# Fitting a nanobody to a helical histidine kinase surface

How can a nanobody grip a helical surface where greasy side chains lie among acids and bases? It must cover the nonpolar patches without stranding nearby charges. The target here is a histidine kinase, possibly a single domain, from unclassified Caldilineaceae.

Target sequence: MDRDQLIARKERVQREILLLQRQISSANMNPAGNSAKRQKKQIRGLEAKLERLMAEEGDLRIQIDKAPVEED

Starting nanobody: QVQLQESGGGLVQAGGSLRLSCAASGTISRLISMGWYRQAPGKEREFVAAISSSGRTFYADSVKGRFTISRDNAKNTVYLQMNSLKPEDTAVYYCAVDELGLGVGRSYRYWGQGTQVTVSS

Predicted starting complex, target first:
């Protein structure tokens, strides 16, 4: 993956992280129809996904730093 | 919010070794990467080595096999073991960390003050 592709992927990951943070916040405030136990399980699942996305952003950030900036 | 404290730089003869340390402190929520960059006089800052929150390590080709990065998660500290040093390694070495901003989906990079590494021939 070249540097521009890495940057584009990192931006998509950042947008997904933001949406997921909003999803977690919404789930905490609006437990419609779910038991407290099911809601906690849902939120833990969302947080696990967030941890994976954070790791991916970190890997992409480093790969971008390592990649050649340009030709001339 | 994040403070970085670097140590371990100095003057060393070619072929020698140094170990750099960088401790992150302050209000820390989620560090996603920690690493080292260097800048020699008249040159752009360049990537040296980094470790991501998953534990995966990355090295610039020029240091691969000679430098080893490691992390102590309990101390939020990253280390750079530099062996077989060459005069070309002479630079100011900067620690950098990336922290995820809560509720914004963006990470922010914090830099240390830099530590001088000088390798004499």

Structures and effects on binding are all computed, not measured. Numbering runs sequentially along each chain, without antibody conventions.

In the starting model, the binder's CDR1 lies near target Met54, CDR2 covers target Asp59 and Ile62, and CDR3 reaches target Ile17 and Gln21. Each mutant is made from the incumbent, the best design so far, and its replacements are kept only if it is predicted to do better.

## I32W, L100K and R109E

What follows from a larger CDR1 residue and two new CDR3 charges?

The modelled interface deteriorates sharply, leaving no reliable pose. In the incumbent, binder Ile32 and Leu100 both rest on target Met54, while binder Arg109 pairs with target Asp65. Crowding, a charge on a greasy patch or acid facing acid could each contribute.

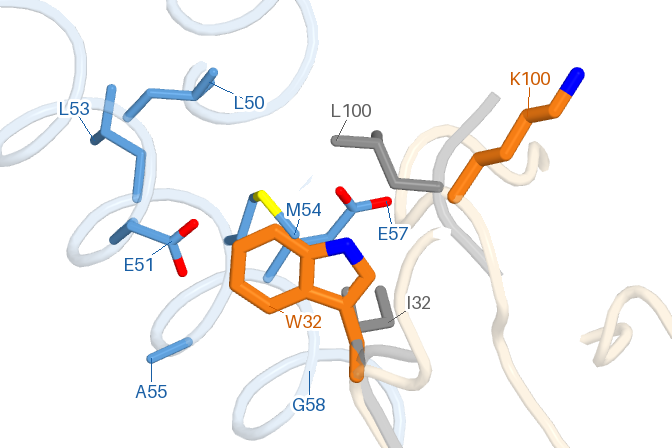
I32W and L100K, overlaid on the earlier pose near target Met54, Glu57 and Gly58, with old side chains gray, new ones orange and target residues blue. Throughout, dashed lines are the polar contacts of just the one model drawn; the discussion ignores those that don't recur across predictions.

## S54R, Y59Q and R106D

How does the binder take two CDR2 replacements and a CDR3 charge reversal?

They are predicted to be very harmful, and no dependable pose emerges. Binder Ser54 and Arg106 only graze the target beforehand, and binder Tyr59 bonds to target Lys66 through backbone. These modest contacts do not explain the loss.

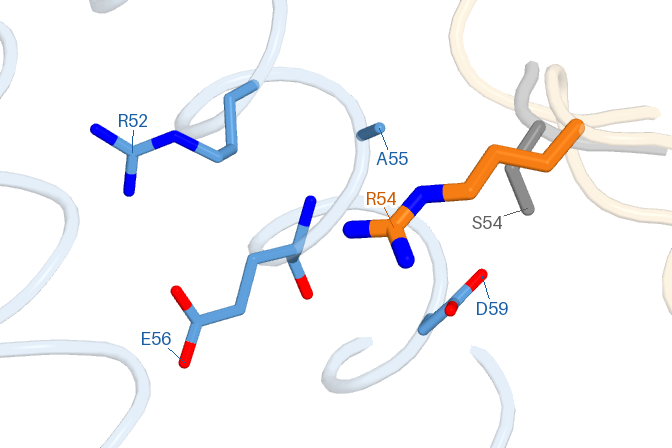
S54R near target Arg52, Ala55, Glu56 and Asp59.

## A50I, F58M and L100Q

What happens when three nonpolar residues change shape or polarity?

The modelled interface deteriorates badly, and the binder's placement becomes uncertain. The original Ala50 and Phe58 both sit against target Ile62, so a larger neighbour and a lost ring may spoil that fit. Binder Gln100 also puts an amide where leucine covers target Ile17 and Met54.

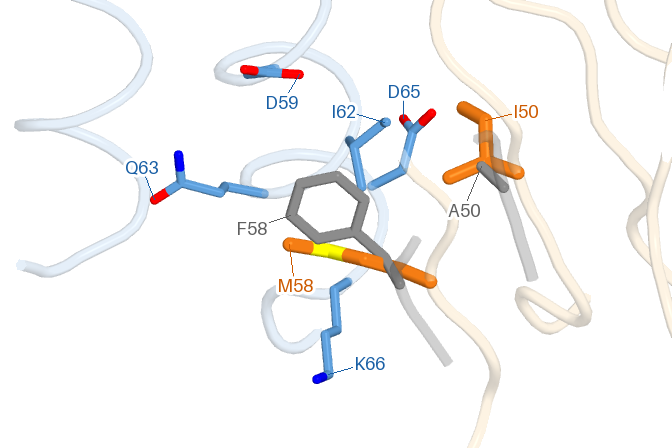
F58M and A50I near target Asp59, Ile62 and Gln63.

## S53V, F58A and G101Q

What comes of shrinking one loop residue and enlarging two?

Considerable harm is predicted, with no trustworthy pose. Binder Ser53 and Gly101 have only glancing contacts in the incumbent, whereas its Phe58 spans target Asp59, Ile62 and Gln63. Alanine cannot cover that area, making it a plausible but unproven cause.

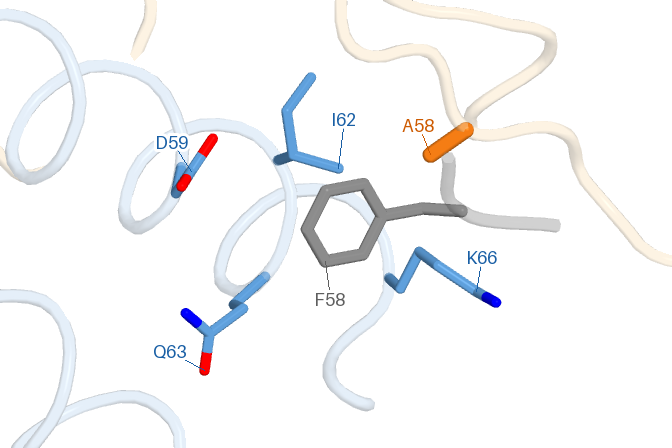
F58A near target Asp59, Ile62, Gln63 and Lys66.

## D98T, G105I and R109Y

How does CDR3 respond to exchanging two charged residues and a glycine?

The modelled interface deteriorates severely, and no pose is convincing. Tyrosine cannot reproduce binder Arg109's salt bridge to target Asp65. Isoleucine may also restrict the backbone where binder Gly105 bonds to target Gln21. Binder Asp98 only brushes target Arg61 beforehand.

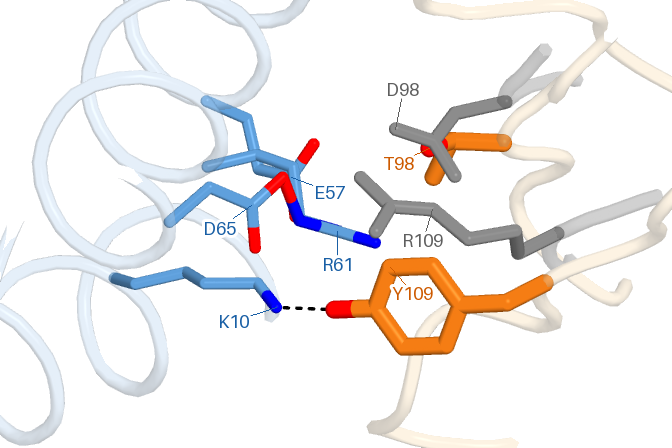
R109Y and D98T near target Glu57, Arg61 and Asp65.

## S52T, L100I and S107I

What do three beta-branched side chains do in CDR2 and CDR3?

The modelled interface improves, and this mutant becomes the incumbent. Binder Thr52 keeps serine's hydrogen bond to target Asp59 and adds packing against target Gly58 and Ile62. Binder Ile100 covers target Ile17 and Met54 as leucine does.

Binder Ile107 trades a hydrogen bond to target Glu57 for packing against Glu57 and Arg61. Charged side chains have nonpolar stems, so the extra coverage may explain the gain, though the three replacements share the credit.

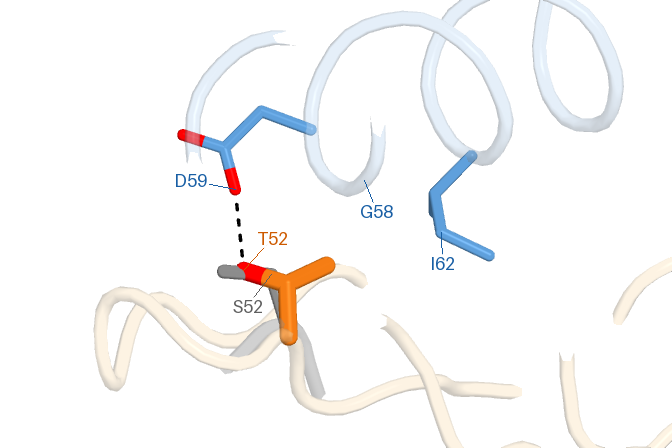
S52T near target Gly58, Asp59 and Ile62.

## S53T, F58S and Y59G

What is the effect of a threonine and two small residues in CDR2?

The set is predicted to be very harmful. Binder Ser58 only skims target Ile62 and Lys66, Gly59 loses the backbone bond to target Lys66, and Thr53 makes no lasting contact. The binder's Arg30 salt bridge and Ser54 hydrogen bond also vanish, suggesting a wider loosening.

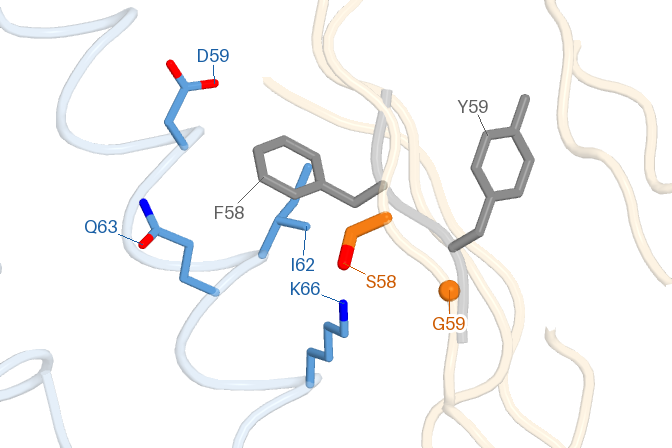
F58S and Y59G near target Asp59, Ile62, Gln63 and Lys66.

## T52S, F58Y and I100E

Where do a restored serine, a ring hydroxyl and a CDR3 acid leave the design?

Together they are predicted to be harmless, but the incumbent stays. Binder Ser52 keeps its hydrogen bond while losing its packing, and Glu100 retains target Met54 but releases Ile17. Binder Tyr58 gains a hydrogen bond to target Asp59, and Ile107 adds contacts with target Met54 and Arg61. Gains and losses may cancel.

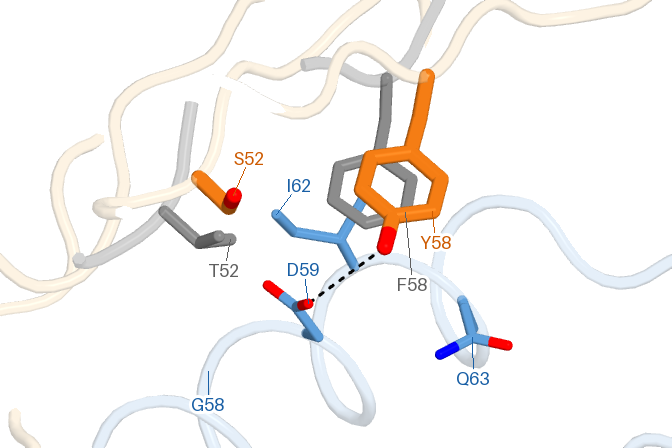
F58Y and T52S near target Gly58, Asp59, Ile62 and Gln63.

## R30N, I100L and I107S

What if two CDR3 residues revert while CDR1 exchanges an arginine?

A large deterioration of the modelled interface follows. Binder Asn30 cannot keep the salt bridge to target Glu51. Binder Ser107 returns from packing to hydrogen bonding with target Glu57, and the unchanged Thr52 loses packing too. Binder Leu100 keeps the same partners, so the other two replacements look more suspect.

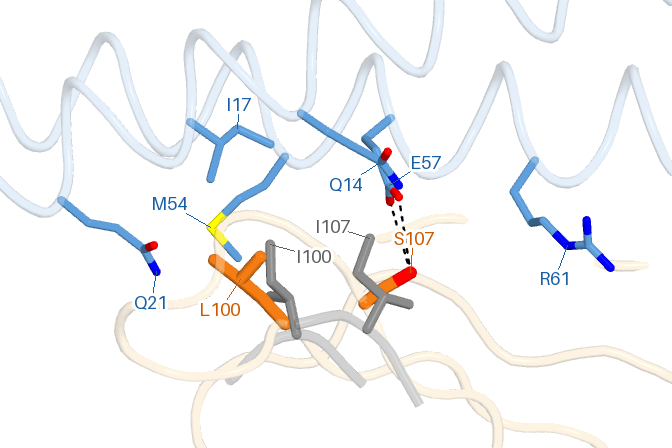
I100L and I107S near target Ile17, Met54, Glu57 and Arg61.

## I32L, F58Y and Y59R

How does a CDR1 isomer swap combine with tyrosine and arginine in CDR2?

This combination is predicted to be highly harmful, with no credible pose. Binder Tyr58 has already appeared in a harmless mutant. Leucine may fit poorly where binder Ile32 meets target Glu57 and Gly58, or binder Arg59 may be repelled by target Lys66.

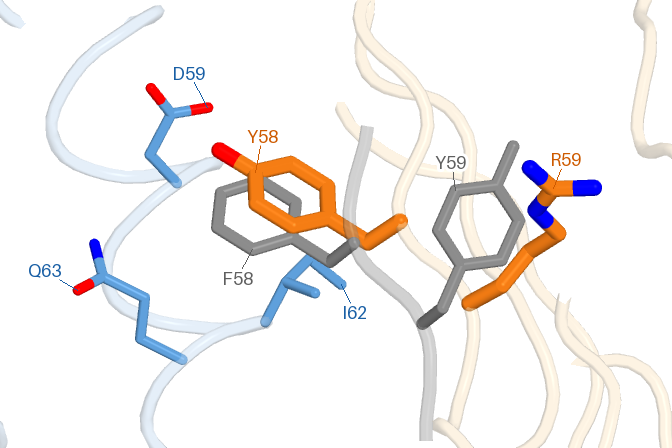
F58Y and Y59R near target Asp59, Ile62 and Gln63.

## S53L, F58Y and V104N

What results from leucine and tyrosine in CDR2 with an amide in CDR3?

All three are predicted to be helpful as a set, giving a new incumbent. Binder Leu53 settles on target Met54 and Ala55, which serine only grazes, plausibly burying more greasy surface. Binder Tyr58 preserves the ring's packing and hydrogen-bonds to target Asp59. Binder Asn104, like valine, stays peripheral.

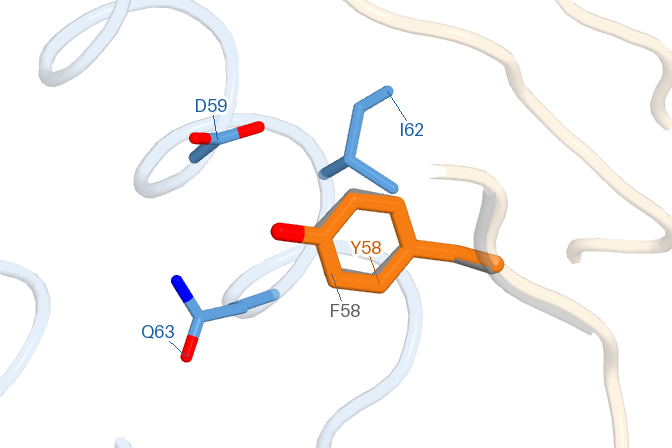
F58Y near target Asp59, Ile62 and Gln63.

## I32V, Y59E and I100E

How does the design fare with a shorter CDR1 residue and two added acids?

The modelled interface deteriorates markedly. Binder Val32 contacts target Met54 instead of Glu57 and Gly58, and Glu59 loses the backbone bond to target Lys66. Binder Glu100 exchanges target Ile17 for a hydrogen bond to Gln21. The binder's Arg30 salt bridge and Gly101 backbone bond also disappear, suggesting a shifted fit.

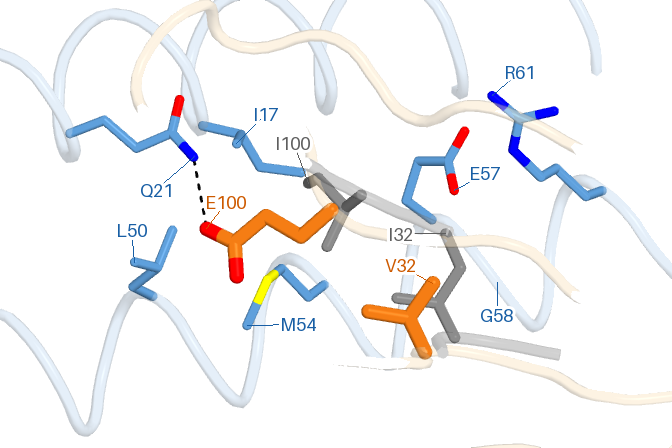
I32V and I100E near target Ile17, Gln21, Met54, Glu57 and Gly58.

## I51Y, Y59E and G103R

What do a ring and an acid in CDR2 bring alongside a CDR3 arginine?

The modelled interface improves, so the incumbent takes all three. The contacts offer little explanation. Binder Tyr51, like isoleucine, has no persistent target partner, and Arg103 only brushes target Leu18 and Gln21. Binder Glu59 keeps the backbone bond to target Lys66 this time, so glutamate does not necessarily break it.

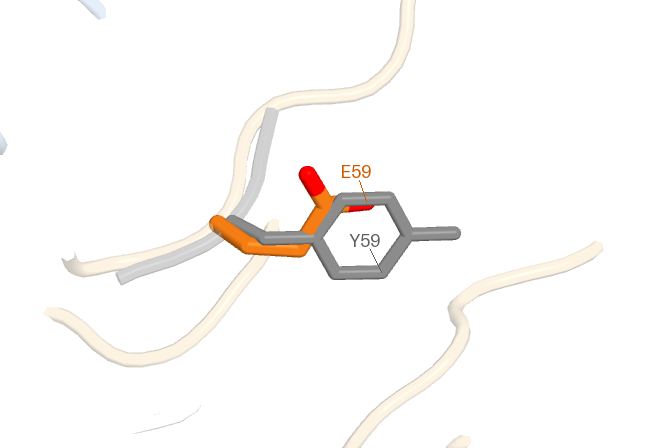
Y59E, with no target residue close enough to be drawn.

## I32V, T52S and I100E

What happens when two side chains each shed a carbon and CDR3 gains an acid?

The mutant is predicted to be harmful. Binder Val32 only skims the target, Ser52 loses threonine's packing, and Glu100 leaves target Ile17. CDR3's backbone bonds to target Gln21 also go, despite new contacts from binder Ile107. T52S and I100E appear in an earlier harmless mutant, which points toward Val32, although the backgrounds differ.

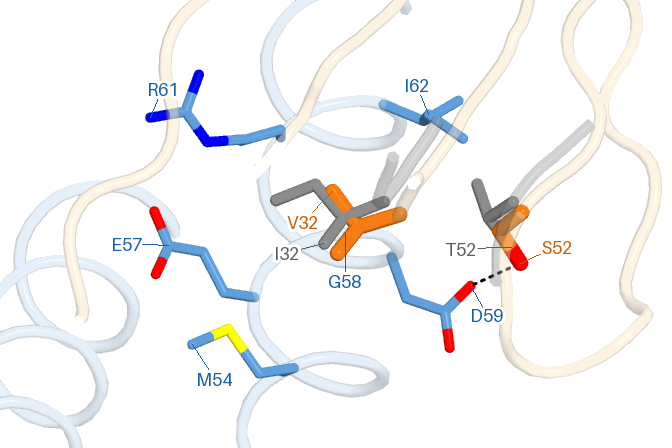
T52S and I32V near target Met54, Gly58, Asp59 and Ile62.

## S33Y, E59S and R109N

What follows from adding a CDR1 ring and removing two charges?

Substantial harm is predicted. Binder Tyr33 reaches target Arg61 as well as Ile62, but its neighbour Ile32 loses its packing, perhaps pushed away by the ring. Binder Ser59 drops the backbone bond to target Lys66, and Asn109 forfeits the salt bridge to target Asp65.

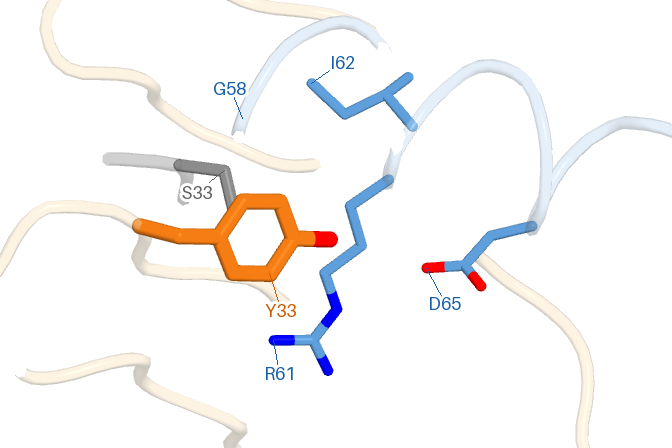
S33Y near target Gly58, Arg61, Ile62 and Asp65.

## Y58F, G101L and N104S

How does removing the ring hydroxyl combine with two CDR3 replacements?

The changes are predicted to be harmless, and the incumbent stands. Binder Phe58 loses the hydrogen bond to target Asp59 but keeps its packing, suggesting that the ring matters more than the hydroxyl. Binder Leu101 gives up a backbone bond to target Gln21, Ser104 remains peripheral, and Leu102 meets target Met54 as Ile32 leaves it.

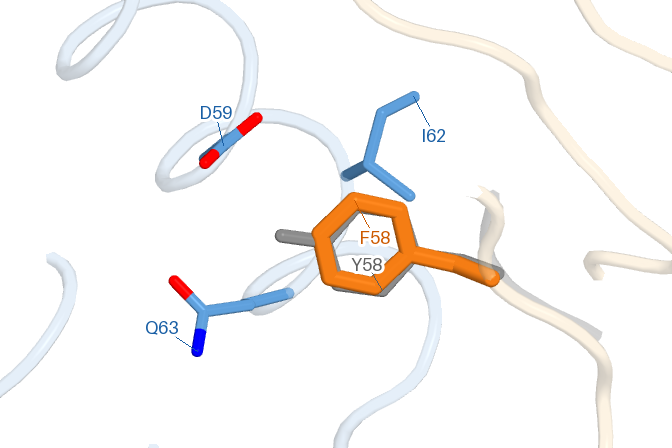
Y58F near target Asp59, Ile62 and Gln63.

## I32S, S33Y and R56L

What comes of redistributing CDR1's bulk and putting leucine in CDR2?

The modelled interface deteriorates drastically, with no settled pose. Serine offers little of binder Ile32's coverage of target Met54, Glu57 and Gly58, while binder Tyr33 may again crowd the site. Leucine cannot replace binder Arg56's salt bridge to target Asp59.

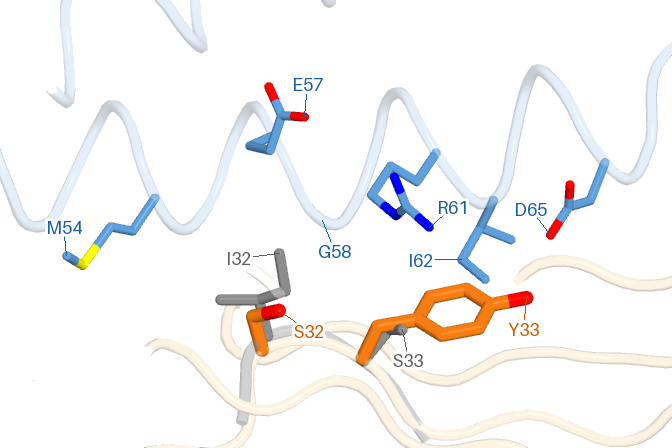
I32S and S33Y, overlaid on the earlier pose near target Met54, Gly58 and Ile62.

## R30W, I32Q and T52K

How do tryptophan and glutamine in CDR1 work with lysine in CDR2?

They are predicted to be very harmful, leaving the pose unresolved. Binder Trp30 cannot form a salt bridge with target Glu51, and Gln32 makes a nonpolar contact polar. Binder Lys52 could attract target Asp59 but may be too long for threonine's space beside target Gly58.

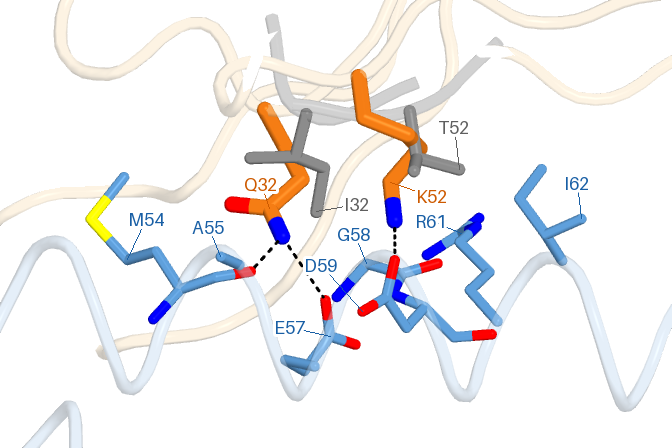
I32Q and T52K near target Met54, Gly58, Asp59 and Ile62.

## R30H, D98N and R109N

What is the effect of exchanging three charged residues for largely neutral ones?

The modelled interface deteriorates. The binder's salt bridges to target Glu51, Arg61 and Asp65 disappear. Binder His30 rests on target Met54, Asn98 still lies against target Arg61, and Asn109 removes a like-charge encounter with that arginine, but these apparently do not compensate.

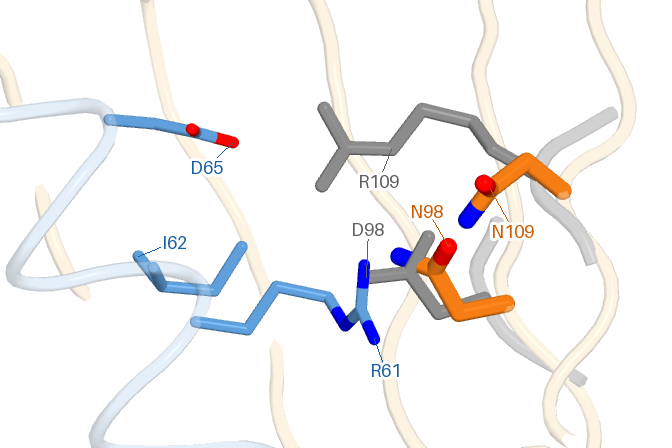
R109N and D98N near target Arg61, Ile62 and Asp65.

## What this target wants from a binder

The best design carries S52T, L100I, S107I, S53L, F58Y, V104N, I51Y, Y59E and G103R. Its interface is modelled with confidence and is predicted to be far better than the starting one.

Final nanobody: QVQLQESGGGLVQAGGSLRLSCAASGTISRLISMGWYRQAPGKEREFVAAYTLSGRTYEADSVKGRFTISRDNAKNTVYLQMNSLKPEDTAVYYCAVDEIGLRNGRIYRYWGQGTQVTVSS

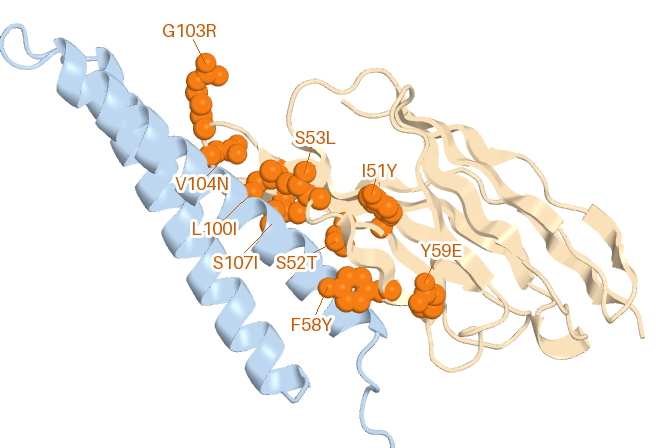
The final complex, with the target pale blue, the binder pale orange and side chains that differ from the start as orange spheres.

The predictions favor close nonpolar coverage of the target's helices. Binder Ile32, Leu53 and Ile100 surround target Met54, and binder Ile107 lies along target Glu57 and Arg61. Around target Ile62, they favor small residues at binder positions 33 and 50, threonine at 52 and an aromatic ring at 58, supported by framework Phe47.

They also favor matching charges around that core: binder Arg30 with target Glu51, Arg56 with target Asp59, Asp98 with target Arg61, and Arg109 with target Asp65, which also bonds to framework Tyr37. Backbone hydrogen bonds tie CDR3 to target Gln21 and binder position 59 to target Lys66.

The predictions argue against replacing binder Ile32, enlarging Ser33, removing the ring at 58 or giving up the salt bridges, while binder position 104 appears permissive. Because every mutant combines replacements, these preferences are inferences from recurring patterns.